Mutations in a nanobody directed at thioredoxin

Target, thioredoxin: MSLKFTDENFEQEVIKADTLVLVDFYADWCGPCKMMAPVIDELSSDFEGTIKVGKLNVDNSPATSSKYKVMTIPTLLFIKNGEVVDTIIGVVPKATLVEKINSFK

Starting nanobody, numbered sequentially along its chain: EVQLVESGGGLVQPGGSLTLSCAASGSTFSSYAMAWYRQAPGKKRELVAGIFNDGYTYYMDSVKGRFTISRDNAKNSVYLQMNSLRAEDTAVYYCAAFPIASEKTSGGEEYWGQGTLVTVSS

All structures and binding outcomes described here are computed, not measured.

Round 1. I100S, in CDR3, is predicted to be very harmful relative to the starting design, which serves as the first reference. The isoleucine rests against target P93, whereas serine only grazes target V91. Binder A33 and D54 gain contacts with target M35 and P93, respectively, but these apparently cannot make up for the lost hydrophobic side chain.

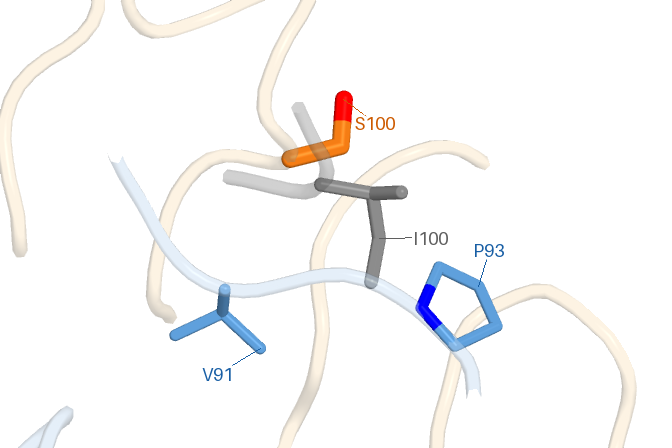
I100S beside target V91 and P93, with the old side chain in gray, the new one in orange and target residues in blue. Throughout, dashed lines are the polar contacts of just the one model drawn; some don't hold up in repeat predictions, and the text doesn't count them.

Round 2. A33K/Y56D is predicted to do severe harm. In the reference, binder A33 in CDR1 lightly touches target M35 and V91, while Y56 in CDR2 lies against target V39 and hydrogen-bonds to target E42. The variant cannot be placed reliably on the target. A lysine beside nonpolar residues and an aspartate near a glutamate are both plausible causes.

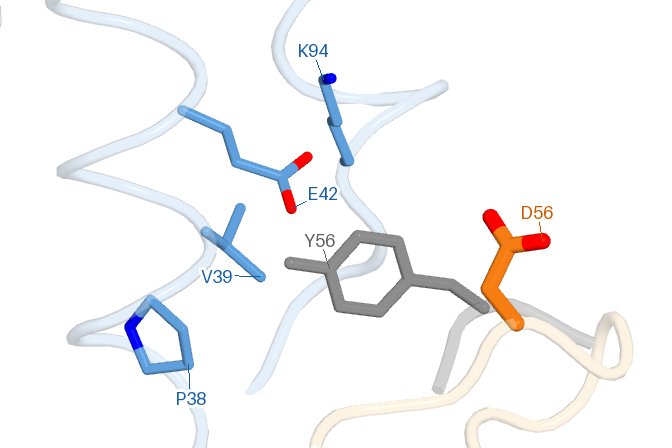
Y56D laid onto the reference pose, with target P38, V39, E42 and K94.

Round 3. The CDR3 pair F98K/S106Y is also predicted to be very harmful. Binder F98 covers target G31, P32, M35 and V91, while binder S106 only brushes target I89. No dependable binding geometry emerges for the variant. Putting a charge on that nonpolar patch is a likely problem, although the tyrosine may contribute.

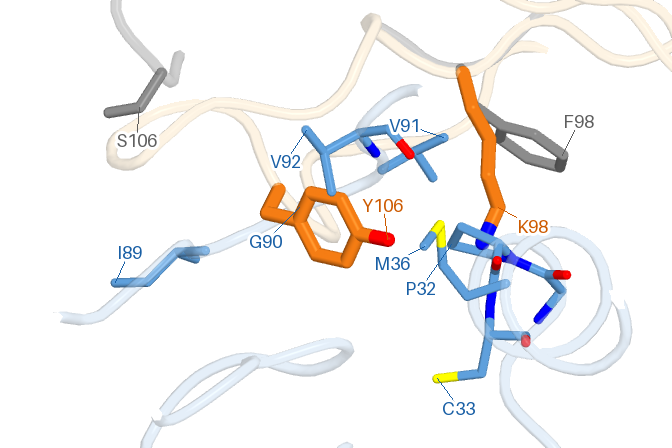
F98K/S106Y laid onto the reference pose, with target residues including G31, P32, I89 and V91.

Round 4. For I100Q/A101L, the predicted effect is strongly harmful. Binder I100 normally meets target P93, and binder A101 sits against target G90 while forming a backbone-to-backbone hydrogen bond with target V91. The variant's placement is uncertain. Such a close backbone approach may leave no room for leucine, and glutamine makes position 100 polar.

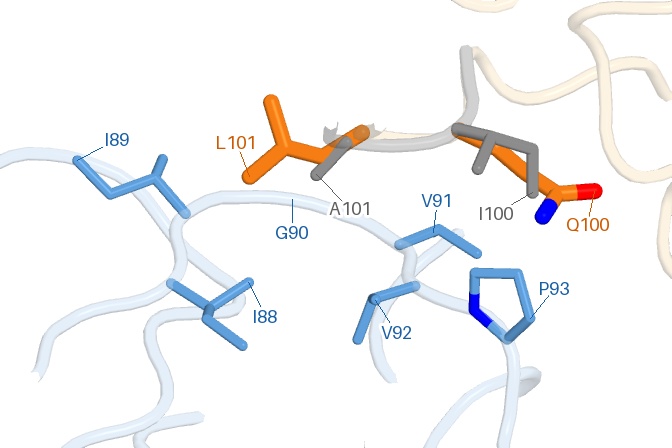
I100Q/A101L alongside the target stretch from I88 to P93.

Round 5. N53V, in CDR2, is predicted to be highly harmful. The asparagine makes only glancing contact with target P93, yet its replacement leaves no well-defined complex. The contacts do not explain so large an effect, though a β-branched residue might disturb the shape of the loop.

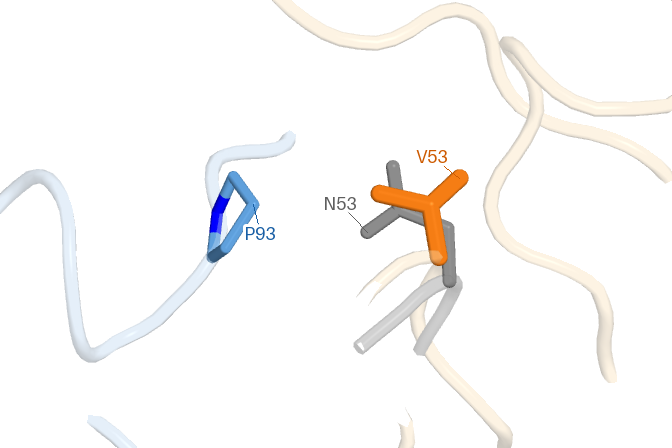
N53V near target P93.

Round 6. F98I/S106A is predicted to be very harmful as well. It removes the binder ring that spans target G31, P32, M35 and V91 and trims a serine at the edge of target I89, and the resulting model has no trustworthy orientation. Since isoleucine is nonpolar, hydrophobicity alone may be insufficient at position 98, but the two mutations are not separated.

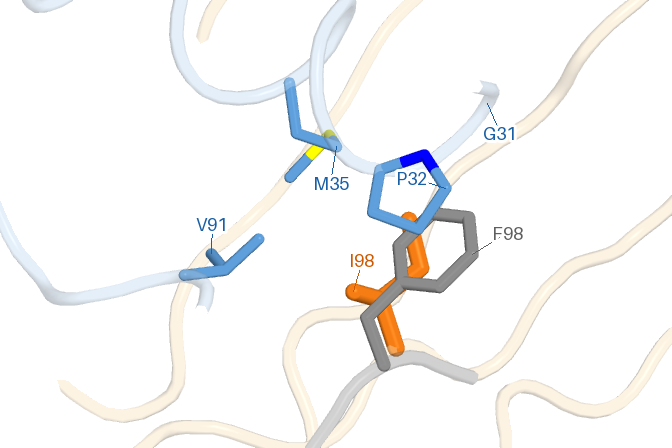
F98I with target G31, P32, M35 and V91.

Round 7. Severe harm is predicted for D54F/I100L. In the reference, binder D54 in CDR2 skims target P93 and A95, and binder I100 leans on the same proline. The variant yields no reliable complex. A bulky ring and a differently branched side chain may fit poorly around P93, and either could be responsible.

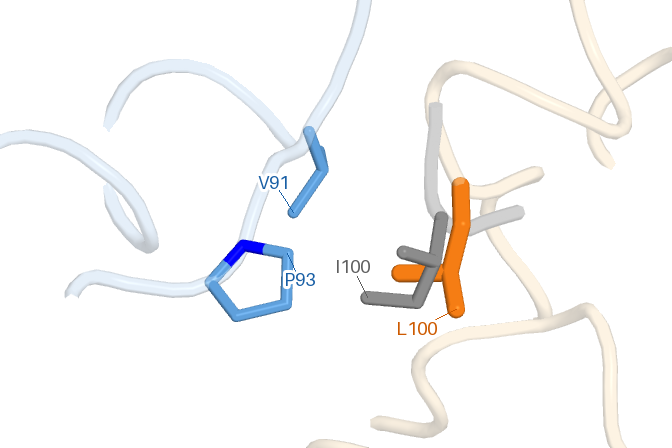
I100L next to target V91 and P93.

Round 8. P99L, in CDR3, is predicted to be helpful, and the variant becomes the reference. Proline and leucine both make only marginal contact with target V91. Elsewhere, binder F52 loses its contact with target M36, and binder F98 its contact with target G31. The contacts therefore do not account for the gain; releasing the backbone constraint of proline may let the loop settle more favorably.

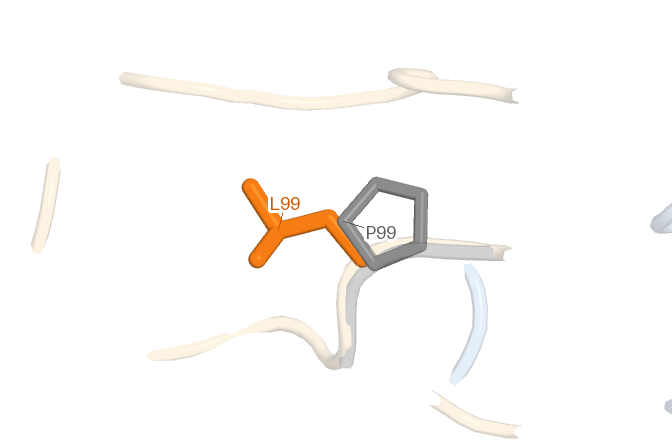
P99L, with no target residue close enough to be drawn.

Round 9. F98Y is predicted to be very harmful against the new reference. Tyrosine keeps the ring's contacts with target P32, M35 and V91. Binder F52 regains target M36, while binder E110 comes away from target P32. The only chemical difference is a hydroxyl, which suggests that this nonpolar site has little tolerance for extra length or polarity.

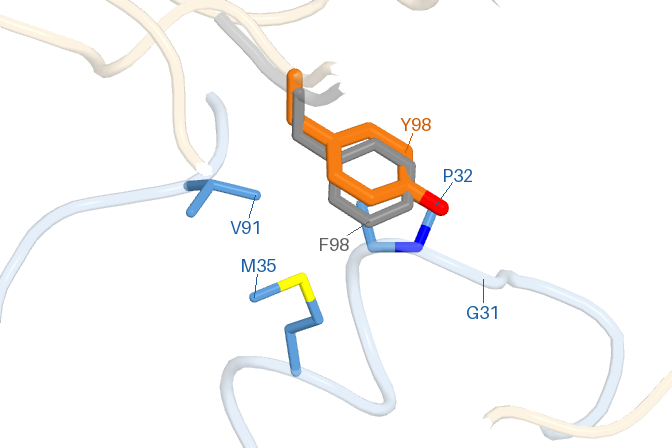
F98Y among target G31, P32, M35 and V91.

Round 10. F52W/G108L is predicted to be harmless but brings no clear gain, so the reference is unchanged. In CDR2, tryptophan keeps the phenylalanine's contacts with target M35, V39, V91 and P93 but loses V92. In CDR3, leucine reaches target P32, where glycine only grazed target G90. The mutations may each be neutral, or their effects may cancel.

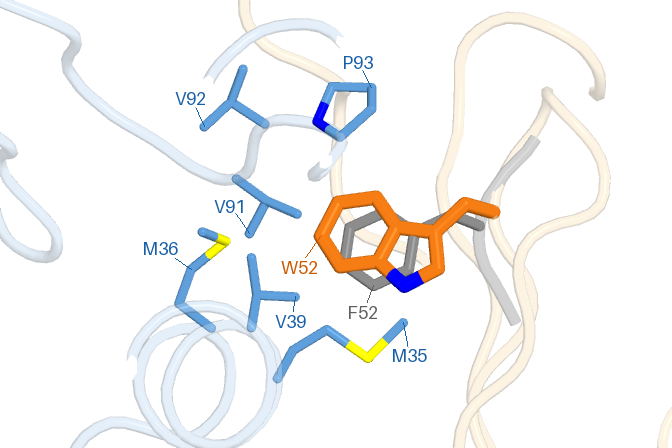
F52W with target M35, M36, V39, V91, V92 and P93.

Round 11. The CDR2 pair N53D/Y58V is predicted to be helpful and is carried forward. Binder position 53 still just touches target P93, and valine rests on target P38 as tyrosine did. Target M35 gains binder A33 as a partner while losing A35 and L47. Binder F52 picks up target M36, and binder Y56 leaves target V39. The smaller residue at 58 may let the nanobody sit differently against the target helix, although this round does not isolate it.

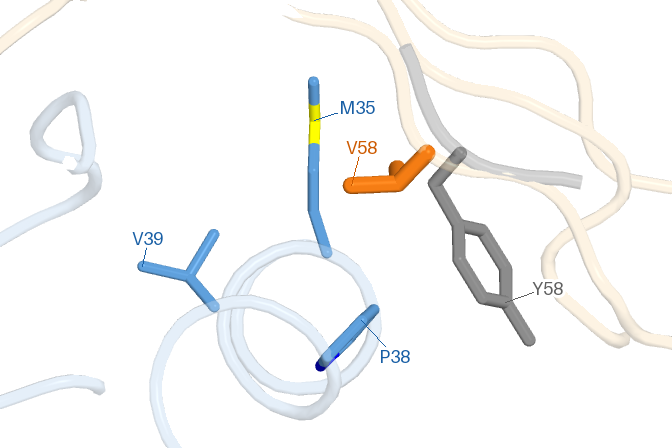
Y58V beside target M35, P38 and V39.

Round 12. E110I, in CDR3, is predicted to be strongly harmful. The glutamate lies against target P32, and with isoleucine the binding mode becomes uncertain. A nonpolar residue might be expected to suit a proline, so the contact alone offers no explanation. The charge or unbranched shape of glutamate may help maintain the loop.

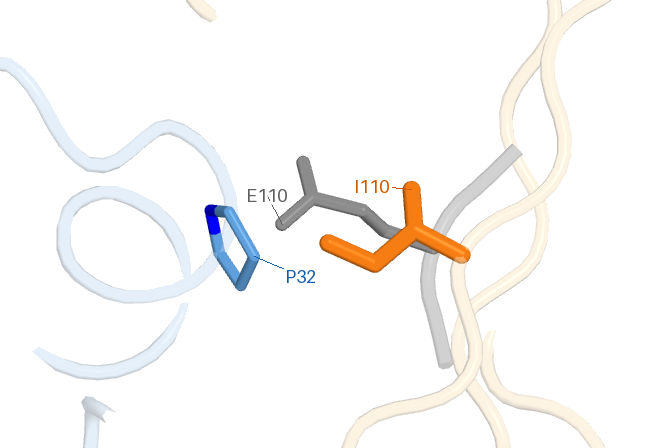
E110I next to target P32.

Round 13. The prediction for D53R is very harmful. The binder's aspartate has only slight contact with target P93, but the arginine variant cannot be positioned with confidence. Together with N53V, this suggests that position 53 needs a short polar side chain, perhaps to support the CDR2 turn next to binder F52.

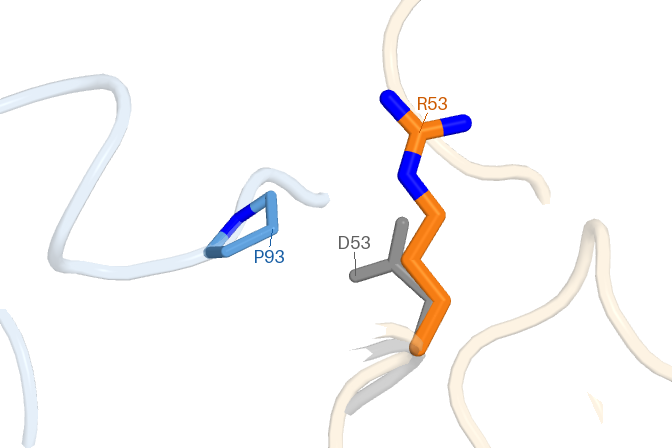
D53R near target P93.

Round 14. A35I, in CDR1, is predicted to cause major harm. The alanine sits just within reach of target M35, and enlarging it leaves no convincing model of the complex. Isoleucine may crowd either that methionine or the neighboring side chains of the nanobody.

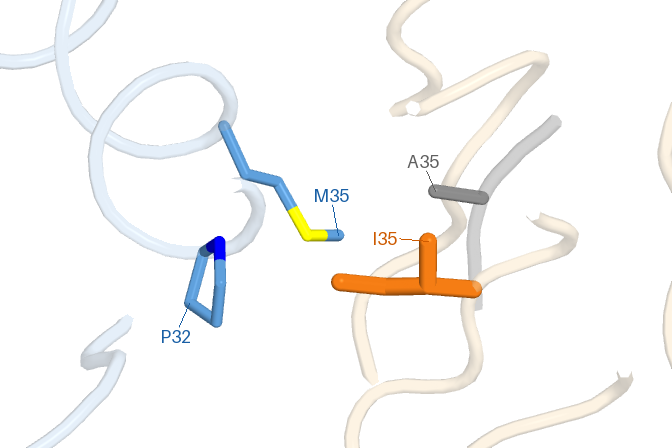
A35I with target P32 and M35.

Round 15. F98Q is predicted to be highly harmful. Glutamine still meets target P32 and V91 but loses M35. That methionine also parts from binder A33 and contacts binder L47 and V58 instead. Binder F52 loses target V91, and binder Y56 shifts from target K94 to V39. A flexible amide seems unable to fill the nonpolar space that the phenyl ring occupies.

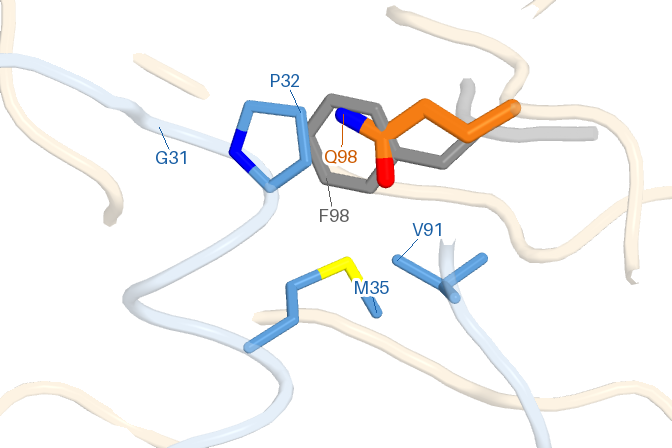
F98Q among target G31, P32, M35 and V91.

Round 16. S30R/D53N is predicted to be harmless, with about the same result as the reference, and is not adopted. Neither serine nor arginine at CDR1 position 30 makes lasting contact with the target, and asparagine at 53 brushes target P93 as aspartate does. The reversion costs little, which points to Y58V as the useful mutation in round 11, unless S30R masks a loss.

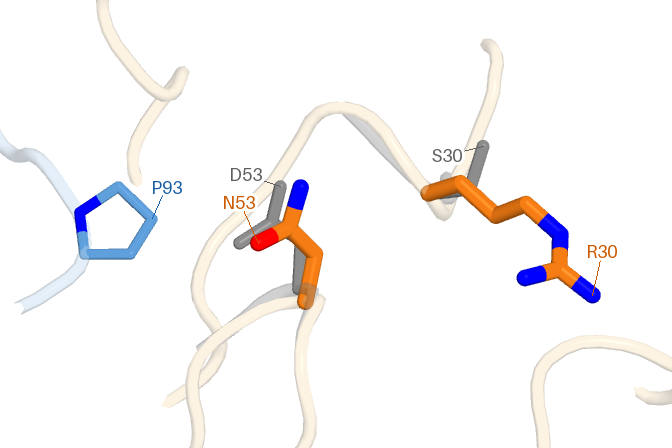
S30R/D53N with target P93.

Round 17. V58W is predicted to be harmful, though less so than the earlier losses. Tryptophan keeps the contact with target P38. Binder A35 and L47 return to target M35, and binder Y56 to target V39, as when position 58 held tyrosine. A large aromatic here appears to encourage a less favorable fit against the helix, despite the added contacts.

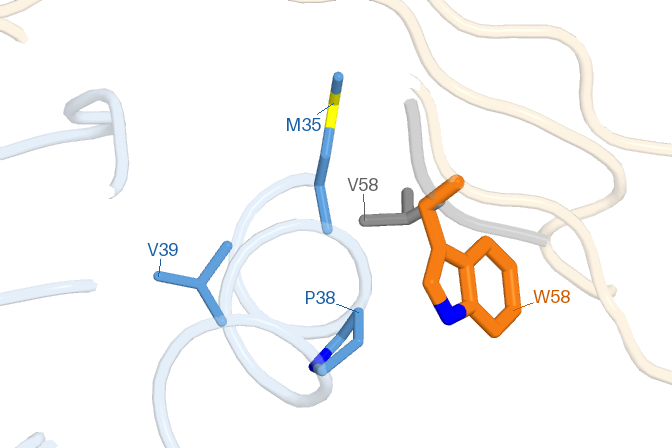
V58W beside target M35, P38 and V39.

Round 18. Y56S/G108L is predicted to be helpful and joins the reference. Serine gives up the tyrosine's hydrogen bond to target E42 and its contact with target K94, and only skims target P93. Leucine settles against target T72 and I89, which glycine scarcely reached. Binder D54 and A101 gain contacts with target P93 and G90, respectively, while binder G107 loses a backbone hydrogen bond to target I89. New nonpolar packing may outweigh the lost hydrogen bonds, but neither mutation can take sole credit, and G108L brought no net gain alongside F52W.

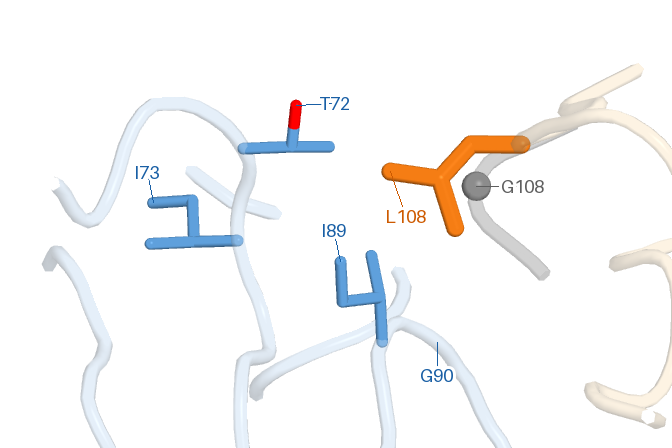
G108L with target T72, I73, I89 and G90.

Round 19. F52Y/D54L is predicted to be very harmful and is not kept. Tyrosine retains target M35, V91, V92 and P93 but loses M36 and V39, and leucine fails to hold the aspartate's contact with P93. Binder I100 also leaves that proline, and target M35 exchanges binder A33 for L47. The hydroxyl may be poorly accommodated among these hydrophobic residues, although D54L could share the blame.

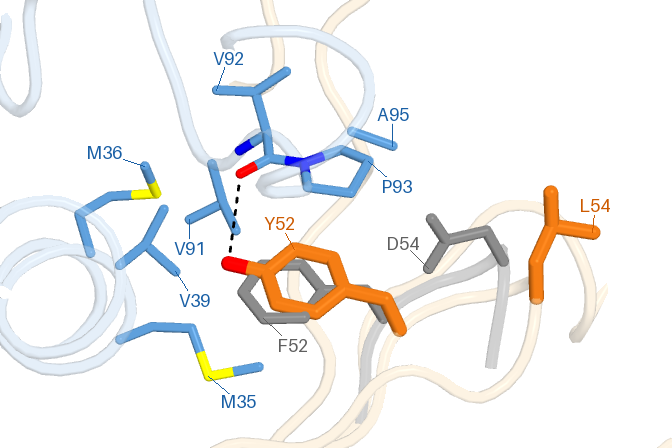
F52Y/D54L with target M35, M36, V39, V91, V92, P93 and A95.

The best design is the reference from round 18, which carries N53D/Y56S/Y58V/P99L/G108L. It is predicted to be far better than the starting nanobody, and its interface is modelled with confidence.

Final nanobody: EVQLVESGGGLVQPGGSLTLSCAASGSTFSSYAMAWYRQAPGKKRELVAGIFDDGSTVYMDSVKGRFTISRDNAKNSVYLQMNSLRAEDTAVYYCAAFLIASEKTSGLEEYWGQGTLVTVSS

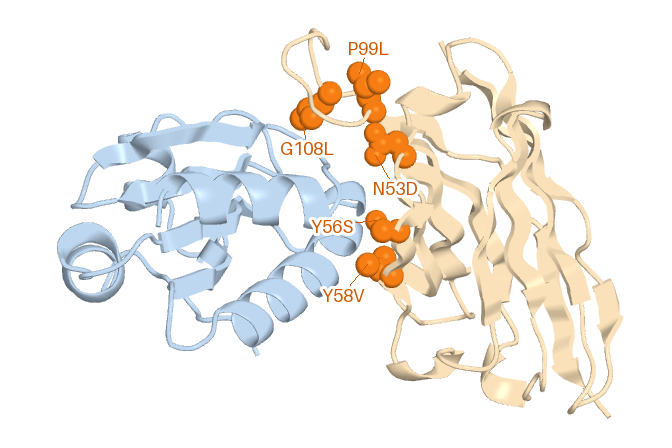
The final complex, with the target in pale blue, the nanobody in pale orange and the side chains that differ from the start as orange spheres.

The predictions favor a binder that covers the nonpolar thioredoxin surface between the helical residues G31 to V39 and the loop from G90 to P93. Two binder phenylalanines carry the center: F52 meets target M35, M36, V39 and V91 to P93, while F98 meets target G31, P32, M35 and V91. Every variant that replaces F98 fares much worse, even with tyrosine. At 52, tryptophan is tolerated in one paired change, whereas the pair containing tyrosine is not.

Around this center, the favored design keeps binder I100 against target V91 and P93, a small A101 whose backbone bonds to target V91, and E110 beside target P32. In the binder framework, Y37 hydrogen-bonds to the backbone of target G31 and L47 contacts target K34, though neither is varied. The predictions also prefer a compact valine at 58 against target P38, leucine over proline at 99, and serine at 56 combined with a leucine at 108 that reaches target T72 and I89.

The changes predicted to be worth avoiding are polar groups at binder positions 98 and 100, added bulk at 35 or 58, isoleucine at 110, and valine or arginine in place of the short polar residue at 53. Overall, the predictions favor closely fitted nonpolar side chains over a general increase in size or hydrophobicity.